A protein surface that mixes oily patches with charged side chains poses two problems at once. A binder has to cover the nonpolar parts closely enough to exclude water, yet any charge it buries along the way needs a partner. The mostly helical site considered here is such a surface, with alanines, prolines and branched aliphatic residues lying among glutamates and basic side chains. It belongs to a co-chaperone DjlA N-terminal domain-containing protein from Hirschia.

The target sequence, which may be a single domain of that protein, is: MLKSFLDRLNGQSPTAPDPTDERTAVAALLVNAARVDQDYTDTEKGLIEAILAHRYEMAPADAEALRLEGEEAEAAAVDNFRFGQVIRDSLPEPDRVPVVEALWSVVLSDETRDAQENEIVRRVVKILDIEPRESVLARQRVEAAMKG

The starting design is a helical minibinder of 93 residues: MSERERERAREEEKGIRAIKRALREALEQEDDRSAFGYANIAGTYITRYQFKGMRGEASEEVKRIIAELAREYEEAKAILERRARERERERRR

Here is the predicted structure of the unmutated complex.
């Protein structure tokens, strides 16, 4: 109860949105997706950092720092719901689709795929209020770029 | 380098070429939603390999392939931006 109230104060006010809260939420979702897959490897850390650096136009050191902030937020969280809410409240719908695409990039970066990984992305898609078709198309783009 | 590492490098090169092909095809079909998605993926891979290059971890072969992808990425961005401006002008008419 109190923590939920403090979370609302920290990043959910429409009159003073904190873009740092959105960036941390994206990082936390990517970290969560990497950990569900299996071992959280240096390869996956590098991918997450490249995603963040490209998305937010930041230097390598800043992208690493943001990934580490995402790790702390992910470790402290009960679930992904709040990260999704922050993103939904911070971004218009067309700008949320690239977040889902990044999630599929992380999930599909290891050959291992299972129902848990797919379900996590589906839950995030619902929280982000994105049409399921957009998530399917985003996944297909990631798959096509991997397979050739 | 180990056999595992050599196989991983070949897979990375195949992935980069797949991105190039997918981006080009989406642009030719004027499927700009897909092209934006492939451009984001390309930009991520370019960024990833630029970070490897800064650490001295990229071979000359990979650097050359990434340079090709980067050129196509910049051309794609210019095309997509031009088409987006054209769509915005048509909406305002």
């Amino acid at each position: 109860m109190l923590k939920s109230f403090l979370d609302r104060l920290n990043g959910q006010s429409p009159t003073a949105p904190d873009p740092t809260d959105e960036r941390t939420a994206v990082a936390a979702l990517l970290v969560n997706a990497a950990r569900v897959d299996q071992d959280y490897t240096d390869t996956e850390k590098g991918l997450i950092e490249a995603i963040l650096a490209h998305r937010y136009e930041m230097a390598p050191a800043d992208a690493e720092a943001l990934r580490l902030e995402g790790e702390e937020a992910e470790a402290a969280a009960v679930d992904n719901f709040r990260f999704g809410q922050v993103i939904r409240d911070s971004l218009p719908e067309p700008d949320r689709v690239p977040v889902v695409e990044a999630l599929w990039s992380v999930v599909l970066s290891d050959e291992t795929r299972d129902a848990q990984e797919n379900e996590i992305v589906r839950r995030v898609v619902k929280i982000l209020d994105i049409e399921p078709r957009e998530s399917v198309l985003a996944r297909q783009r990631v798959e096509a770029a991997m397979k050739g | 380098m180990s056999e595992r590492e050599r196989e991983r490098a070949r897979e990375e090169e195949k992935g980069i070429r797949a991105i190039k092909r997918a981006l080009r095809e989406a642009l030719e079909q004027e499927d700009d939603r897909s092209a934006f998605g492939y451009a984001n993926i390309a930009g991520t891979y370019i960024t990833r390999y630029q970070f490897k290059g800064m650490r001295g971890e990229a071979s000359e072969e990979v650097k050359r392939i990434i340079a090709e992808l980067a050129r196509e990425y910049e051309e794609a961005k210019a095309i997509l931006e031009r088409r987006a401006r054209e769509r915005e002008r048509e909406r305002r008419r």

Every structure and every change in binding described here is a computational prediction, and none is an experimental observation.

At the start, the binder's second helix makes most of the contacts. Its Tyr38 and Ile41 lie against the target around Arg141, its Thr44, Thr47 and Arg48 gather around the target's Ala50, and its Phe51 and Met54 reach the target's Pro60. The binder's Arg33 pairs with the target's Glu134, while the first helix rests on the target's Ala145. All mutations are in the binder, and each variant is built on and compared with the working design, the best one so far.

The first variant carries T47E, and computed binding goes down sharply. The binder's Thr47 sits on the second helix against the target's Ala50, whereas with glutamate there the complex has no reliable predicted arrangement. A likely reason is that a longer, charged side chain must give up water beside a methyl group that offers nothing in return. The starting design remains the working design.

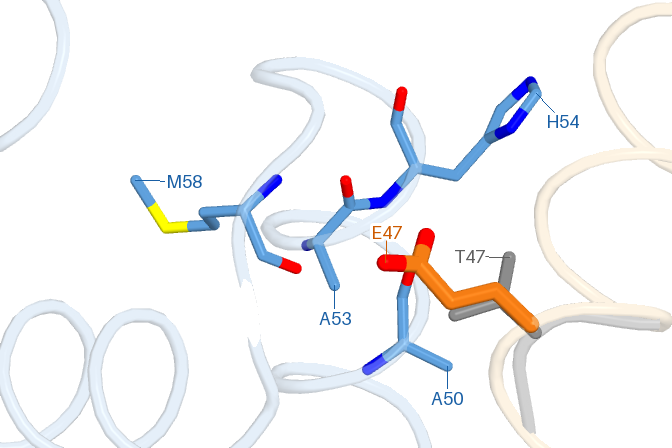
T47E is laid onto the earlier design's pose near the target's Ala50, Ala53 and His54, with the old side chain gray, the new one orange and target residues blue. Each close-up shows one of several predicted models, with close polar atoms joined by dashes; a bond that most other predictions lack is treated as absent in the text.

With S34E, I41L and K77E together, predicted affinity increases. On the second helix, the binder's Ser34 only grazed the target's Arg141, but Glu34 lies along that arginine and forms a salt bridge with it. Leu41 keeps the isoleucine's contacts with the target's Glu101, Arg141 and Val142, though not with Ala145. Position 77, on the third helix, has no lasting target contact before or after. The binder's Ala18 and Tyr38 also lose their hold on the target's Ala145 and Ala144, respectively. The new charge pair is an attractive explanation, but the mutations arrive together and none can take the credit alone. All three enter the working design.

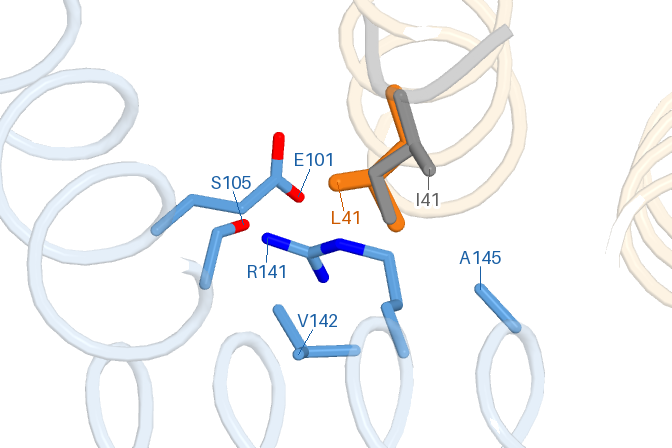
I41L is shown with the target's Glu101, Arg141, Val142 and Ala145.

Y45P makes computed binding go down. The binder's Tyr45 just brushes the target's Met146, and proline makes no persistent contact. Proline also lacks the backbone NH that a helix needs for hydrogen bonding, so it may distort the second helix. Consistent with this, the binder's nearby Thr47 loses its contact with the target's Ala50. Tyr45 stays.

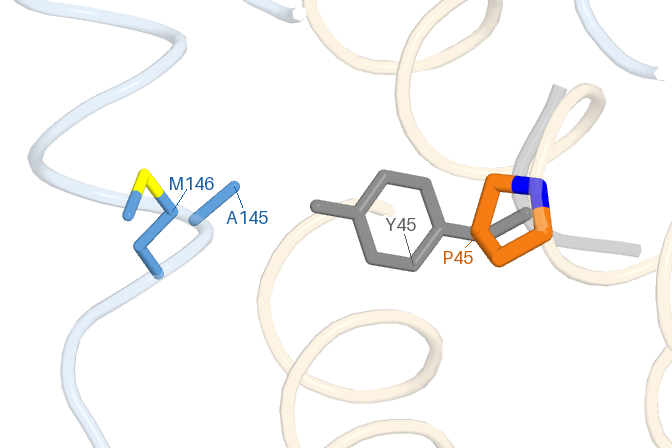
Y45P is shown beside the target's Ala145 and Met146.

Predicted affinity decreases steeply with L41W. The binder's Leu41 fits among the target's Glu101, Arg141 and Val142, but the tryptophan variant finds no dependable binding position. Since isoleucine and leucine are both accommodated, the space probably suits a medium aliphatic side chain and cannot take a broad, rigid indole. Leucine is retained.

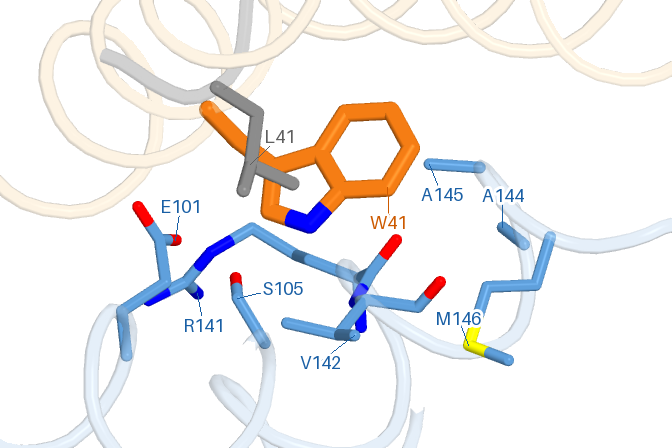
L41W is laid onto the earlier design's pose among the target's Glu101, Ser105, Arg141, Val142 and Ala145.

The next variant introduces R48Y, and computed binding goes up. In the working design, the binder's Arg48 lies on the target's Leu47 and Ala50. Tyrosine keeps those contacts and extends to the target's Gly46. Glycine and alanine leave a shallow, uncharged stretch of helix, which a flat ring plausibly covers better than a flexible, charged chain. Elsewhere, the binder's Arg21 gains a hydrogen bond to the backbone of the target's Gly148, and the binder's Asn40 loses one to the target's His54. Tyr48 is carried forward.

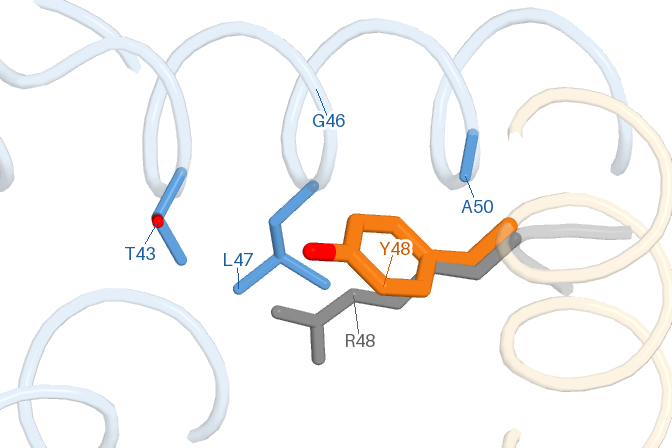
R48Y is shown against the target's Thr43, Gly46, Leu47 and Ala50.

For E81R, predicted affinity increases. Neither glutamate nor arginine at this third-helix position makes a sustained contact with the target, so the differences lie elsewhere. The binder's Arg21 trades its hydrogen bond with the target's Gly148 for one to the backbone of Ala144, and settles against Ala145. The binder's Tyr38 regains the target's Ala144, while its Ala18 and Ile19 lose contacts in that region. Reversing the charge may alter long-range electrostatics or how the binder's helices sit together, but the contacts do not establish a cause. Arg81 joins the working design.

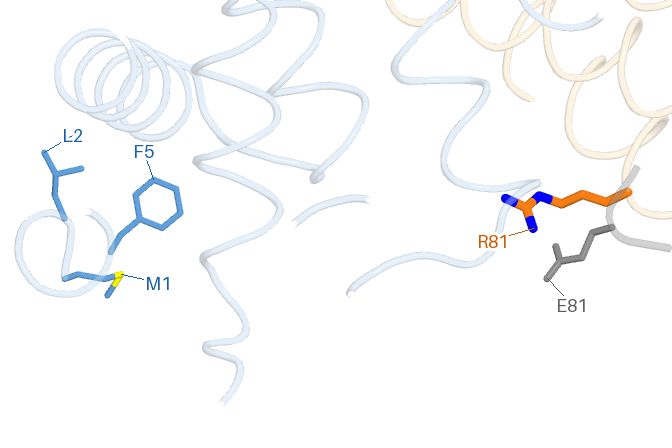
E81R is shown with the target's Met1, Leu2 and Phe5.

T47V leaves computed binding essentially unchanged. Valine has nearly the shape of threonine, with a methyl in place of the hydroxyl, and it meets the target's Ala50 in the same way. Taken with the glutamate variant, this suggests that position 47 needs a compact, uncharged side chain and that the hydroxyl matters little. The working design keeps threonine.

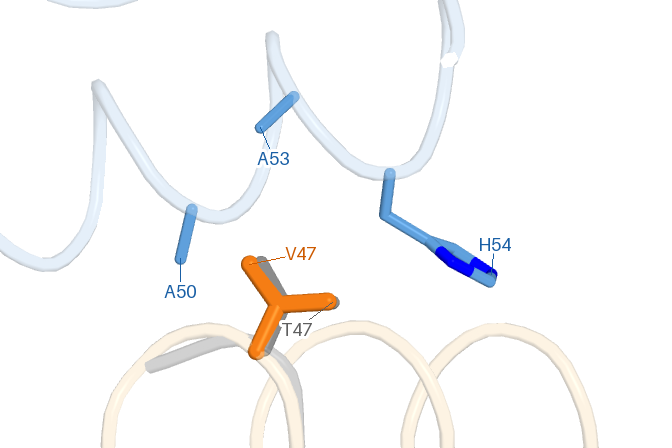
T47V is shown near the target's Ala50, Ala53 and His54.

When F51M is introduced, predicted affinity decreases. The binder's Phe51, farther along the second helix, lies across the target's Ala53 and Pro60. Methionine keeps Pro60 but exchanges Ala53 for the target's Glu49 and Ala50, and the binder shifts on the surface. Its Arg33 loses a salt bridge that the working design makes to the target's Glu93, and its Arg21 loses contacts with the target's Ala144 and Ala145. The phenyl ring may hold the binder in register in a way that a flexible chain cannot. Phe51 stays.

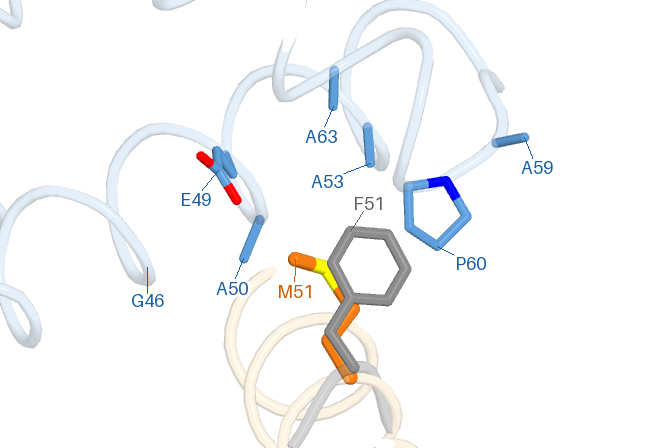
F51M is shown among the target's Glu49, Ala50, Ala53 and Pro60.

With R21L, predicted affinity holds about level. From the first helix, the binder's Arg21 donates hydrogen bonds to the backbone of the target's Ala144, Ala145 and Met146, and lies against Ala145 and Gly148. Leucine cannot make those bonds and simply rests on the target's Ala144 and Gly148. Hydrogen bonds near an exposed chain end compete with water, so they may be worth little more than the nonpolar contact replacing them. With no gain from the exchange, Arg21 remains.

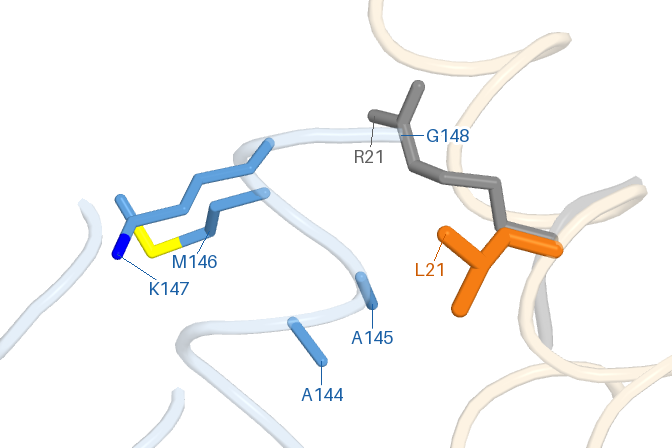
R21L is shown beside the target's residues from Ala144 to Gly148.

Y73A produces no appreciable change in computed binding. The binder's Tyr73 reaches from the third helix to the target's His54, and alanine is too short to do so. That ring contact therefore appears dispensable, although the working design keeps it.

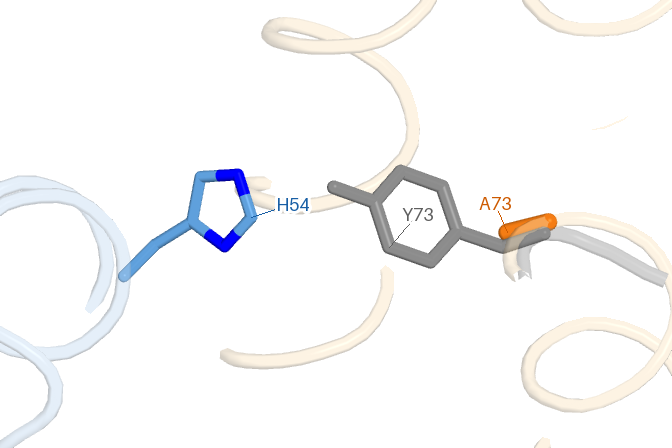
Y73A is shown with the target's His54.

At the same position, Y73R makes computed binding go down. Arginine only skims the target's His54, where tyrosine lay against it. Because alanine is tolerated, loss of the ring is an unlikely explanation, and the added charge or long polar chain is more suspect. The binder's Asn40 gains a hydrogen bond to the target's His54, but its Arg33 loses the target's Glu93 and its Arg21 loosens. The mutation is not kept.

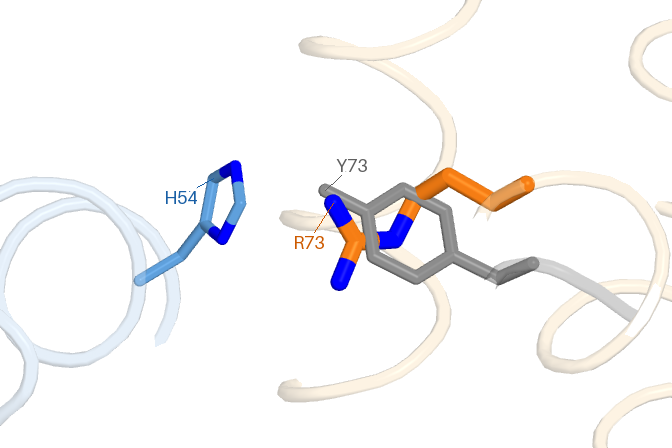
Y73R is shown next to the target's His54.

Combining G43S, Y45W and F51L on the second helix, the next variant shows a large decrease in predicted affinity. Ser43 touches and hydrogen bonds to the target's His54, which glycine hardly reached. Trp45 rests on the target's Leu47, replacing the tyrosine's light contacts with the target's Leu47, Ser105, Val142, Ala145 and Met146. Leu51 keeps the target's Pro60 but loses Ala53. The binder shifts, and its Arg33 again parts from the target's Glu93. The change at position 51 recalls the methionine variant, but the blame cannot be assigned to any one mutation. None is adopted.

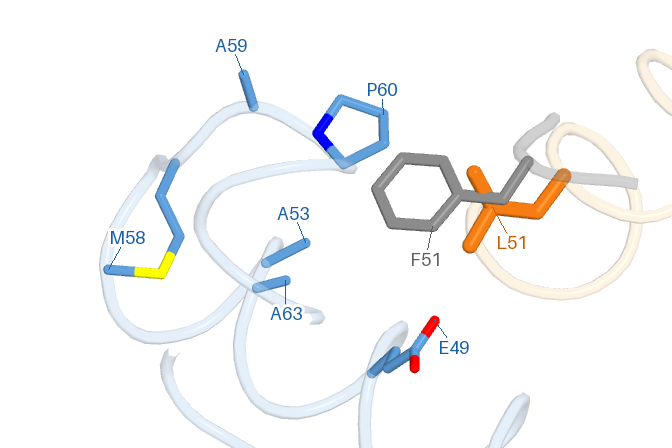
F51L is shown near the target's Glu49, Ala53 and Pro60.

Computed binding goes down a long way with R21L, R33K and F51W together. Leu21 now has no stable target contact, and Lys33 pairs with the target's Glu134 but not Glu93. Trp51 spreads over the target's Glu49 and Ala50 as well as Ala53 and Pro60, yet the binder moves and its Met54 comes off the target's Pro60. A larger ring can touch more surface while displacing its neighbors. Since R21L alone is neutral, suspicion falls on the other two mutations or on the combination. The working design is unchanged.

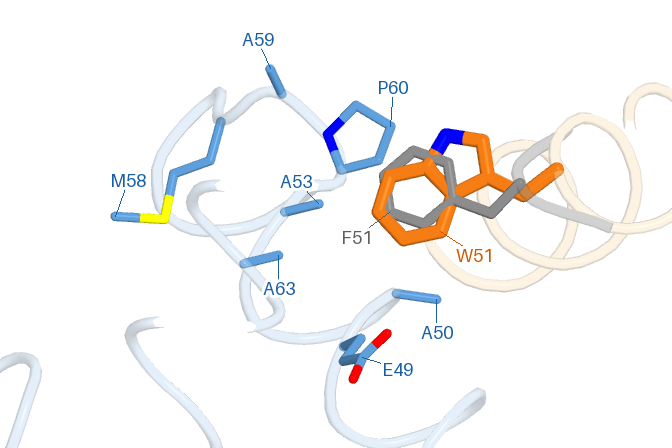
F51W is shown with the target's Glu49, Ala50, Ala53 and Pro60.

R33K is then tested alone, and predicted affinity decreases. The binder's Arg33, on the second helix, bridges the target's Glu93 and Glu134, whereas lysine holds only Glu134. The charge is the same, so the difference probably lies in arginine's reach and its broad guanidinium group, which can engage separate carboxylates. The decrease is smaller than in the triple mutant, suggesting that R33K is only part of that loss. Arg33 stays.

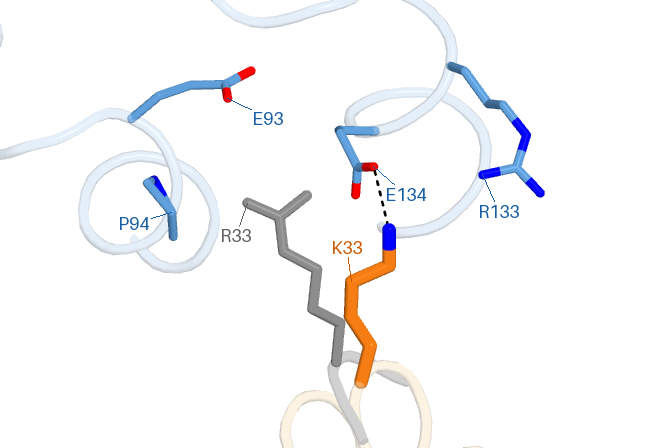
R33K is shown with the target's Glu93 and Glu134.

With Y73E, computed binding goes down. Glutamate gives up the tyrosine's contact with the target's His54, and the binder's Asn40, Arg33 and Arg21 rearrange much as they do with Y73R. Both charges are thus unfavorable where alanine is neutral, which argues against simple repulsion. A charged group may be poorly solvated here or may disturb the binder's own packing, but the contacts do not settle this. Tyr73 is retained.

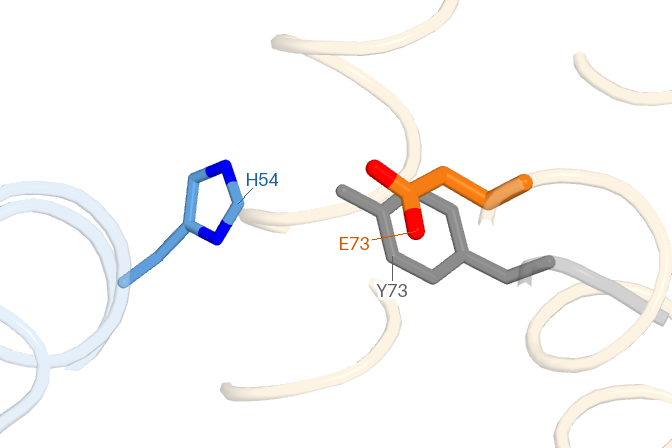
Y73E is shown beside the target's His54.

Predicted affinity decreases with R33F. Phenylalanine forms neither of the arginine's salt bridges to the target's Glu93 and Glu134, and makes no regular contact of its own. The binder's Phe36 picks up the target's Pro98, which evidently does not compensate. As with lysine, the result points to the value of spanning both acids, and the mutation is dropped.

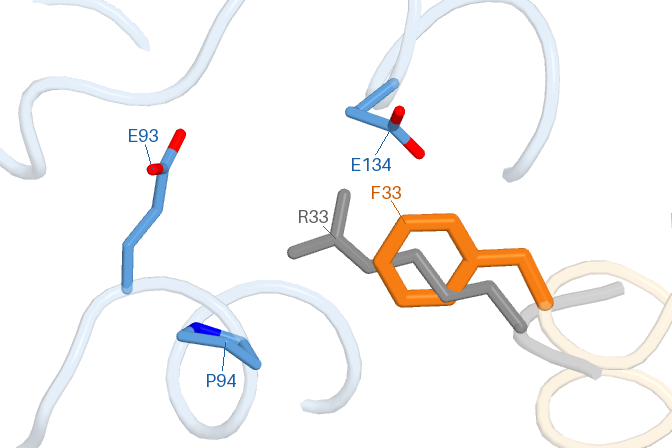
R33F is shown near the target's Glu93, Pro94 and Glu134.

Y45F removes only a hydroxyl, and computed binding goes down. The binder's Tyr45 lightly touches the target's Leu47, Ser105, Val142, Ala145 and Met146, while phenylalanine settles onto Met146. The binder's Arg33 loses the target's Glu93, and its Arg21 loses contacts with the target's Ala144 and Ala145. The hydroxyl may help position the ring, although no specific hydrogen bond accounts for the result. Tyr45 stays.

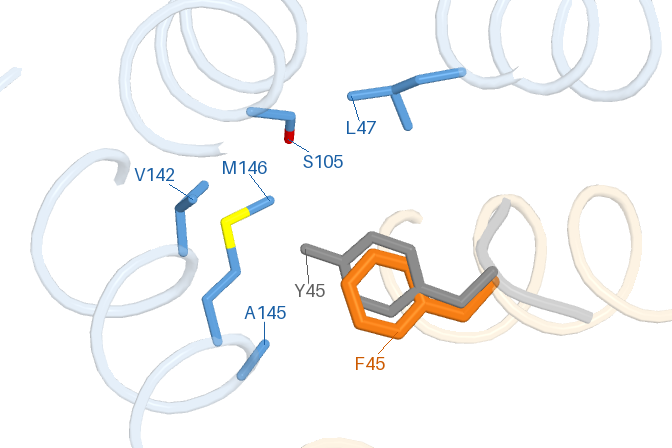
Y45F is shown among the target's Leu47, Ser105, Val142, Ala145 and Met146.

The best design overall carries S34E, I41L, R48Y, K77E and E81R. Its predicted affinity is much higher than that of the starting design, and its interface is modelled with confidence.

Its sequence is: MSERERERAREEEKGIRAIKRALREALEQEDDREAFGYANLAGTYITYYQFKGMRGEASEEVKRIIAELAREYEEAEAILRRRARERERERRR

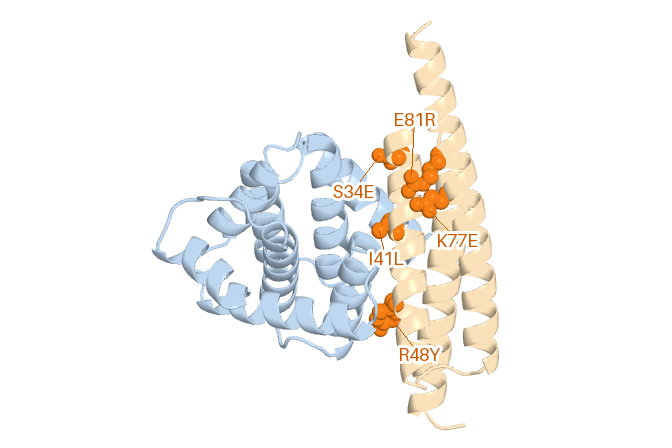
The whole final complex is shown with the target pale blue, the binder pale orange and the side chains that differ from the start as orange spheres.

For this target, the predictions favor a binder whose second helix carries the interface, with matched charges at one end and closely fitted, uncharged side chains along the rest. At the charged end, they favor arginine at binder position 33, spanning the target's Glu93 and Glu134. Glu34 pairs with the target's Arg141 and Leu41 fits beside the target's Val142, although their benefit is seen only jointly, together with Glu77. Farther along, the preferences are tyrosine at 45, compact threonine or valine at 47, tyrosine at 48 over the target's Gly46, Leu47 and Ala50, and phenylalanine at 51 across the target's Ala53 and Pro60. The binder's Tyr38, Asn40, Thr44 and Met54 also make contact, but their preferences are untested.

Away from that helix, arginine is favored over glutamate at binder position 81 despite making no direct contact, while position 21 accepts arginine or leucine and position 73 accepts tyrosine or alanine. The changes predicted to weaken binding, and so best avoided, are lysine or phenylalanine at 33, a bulky indole at 41, proline or phenylalanine at 45, glutamate at 47, methionine at 51, and either charge at 73.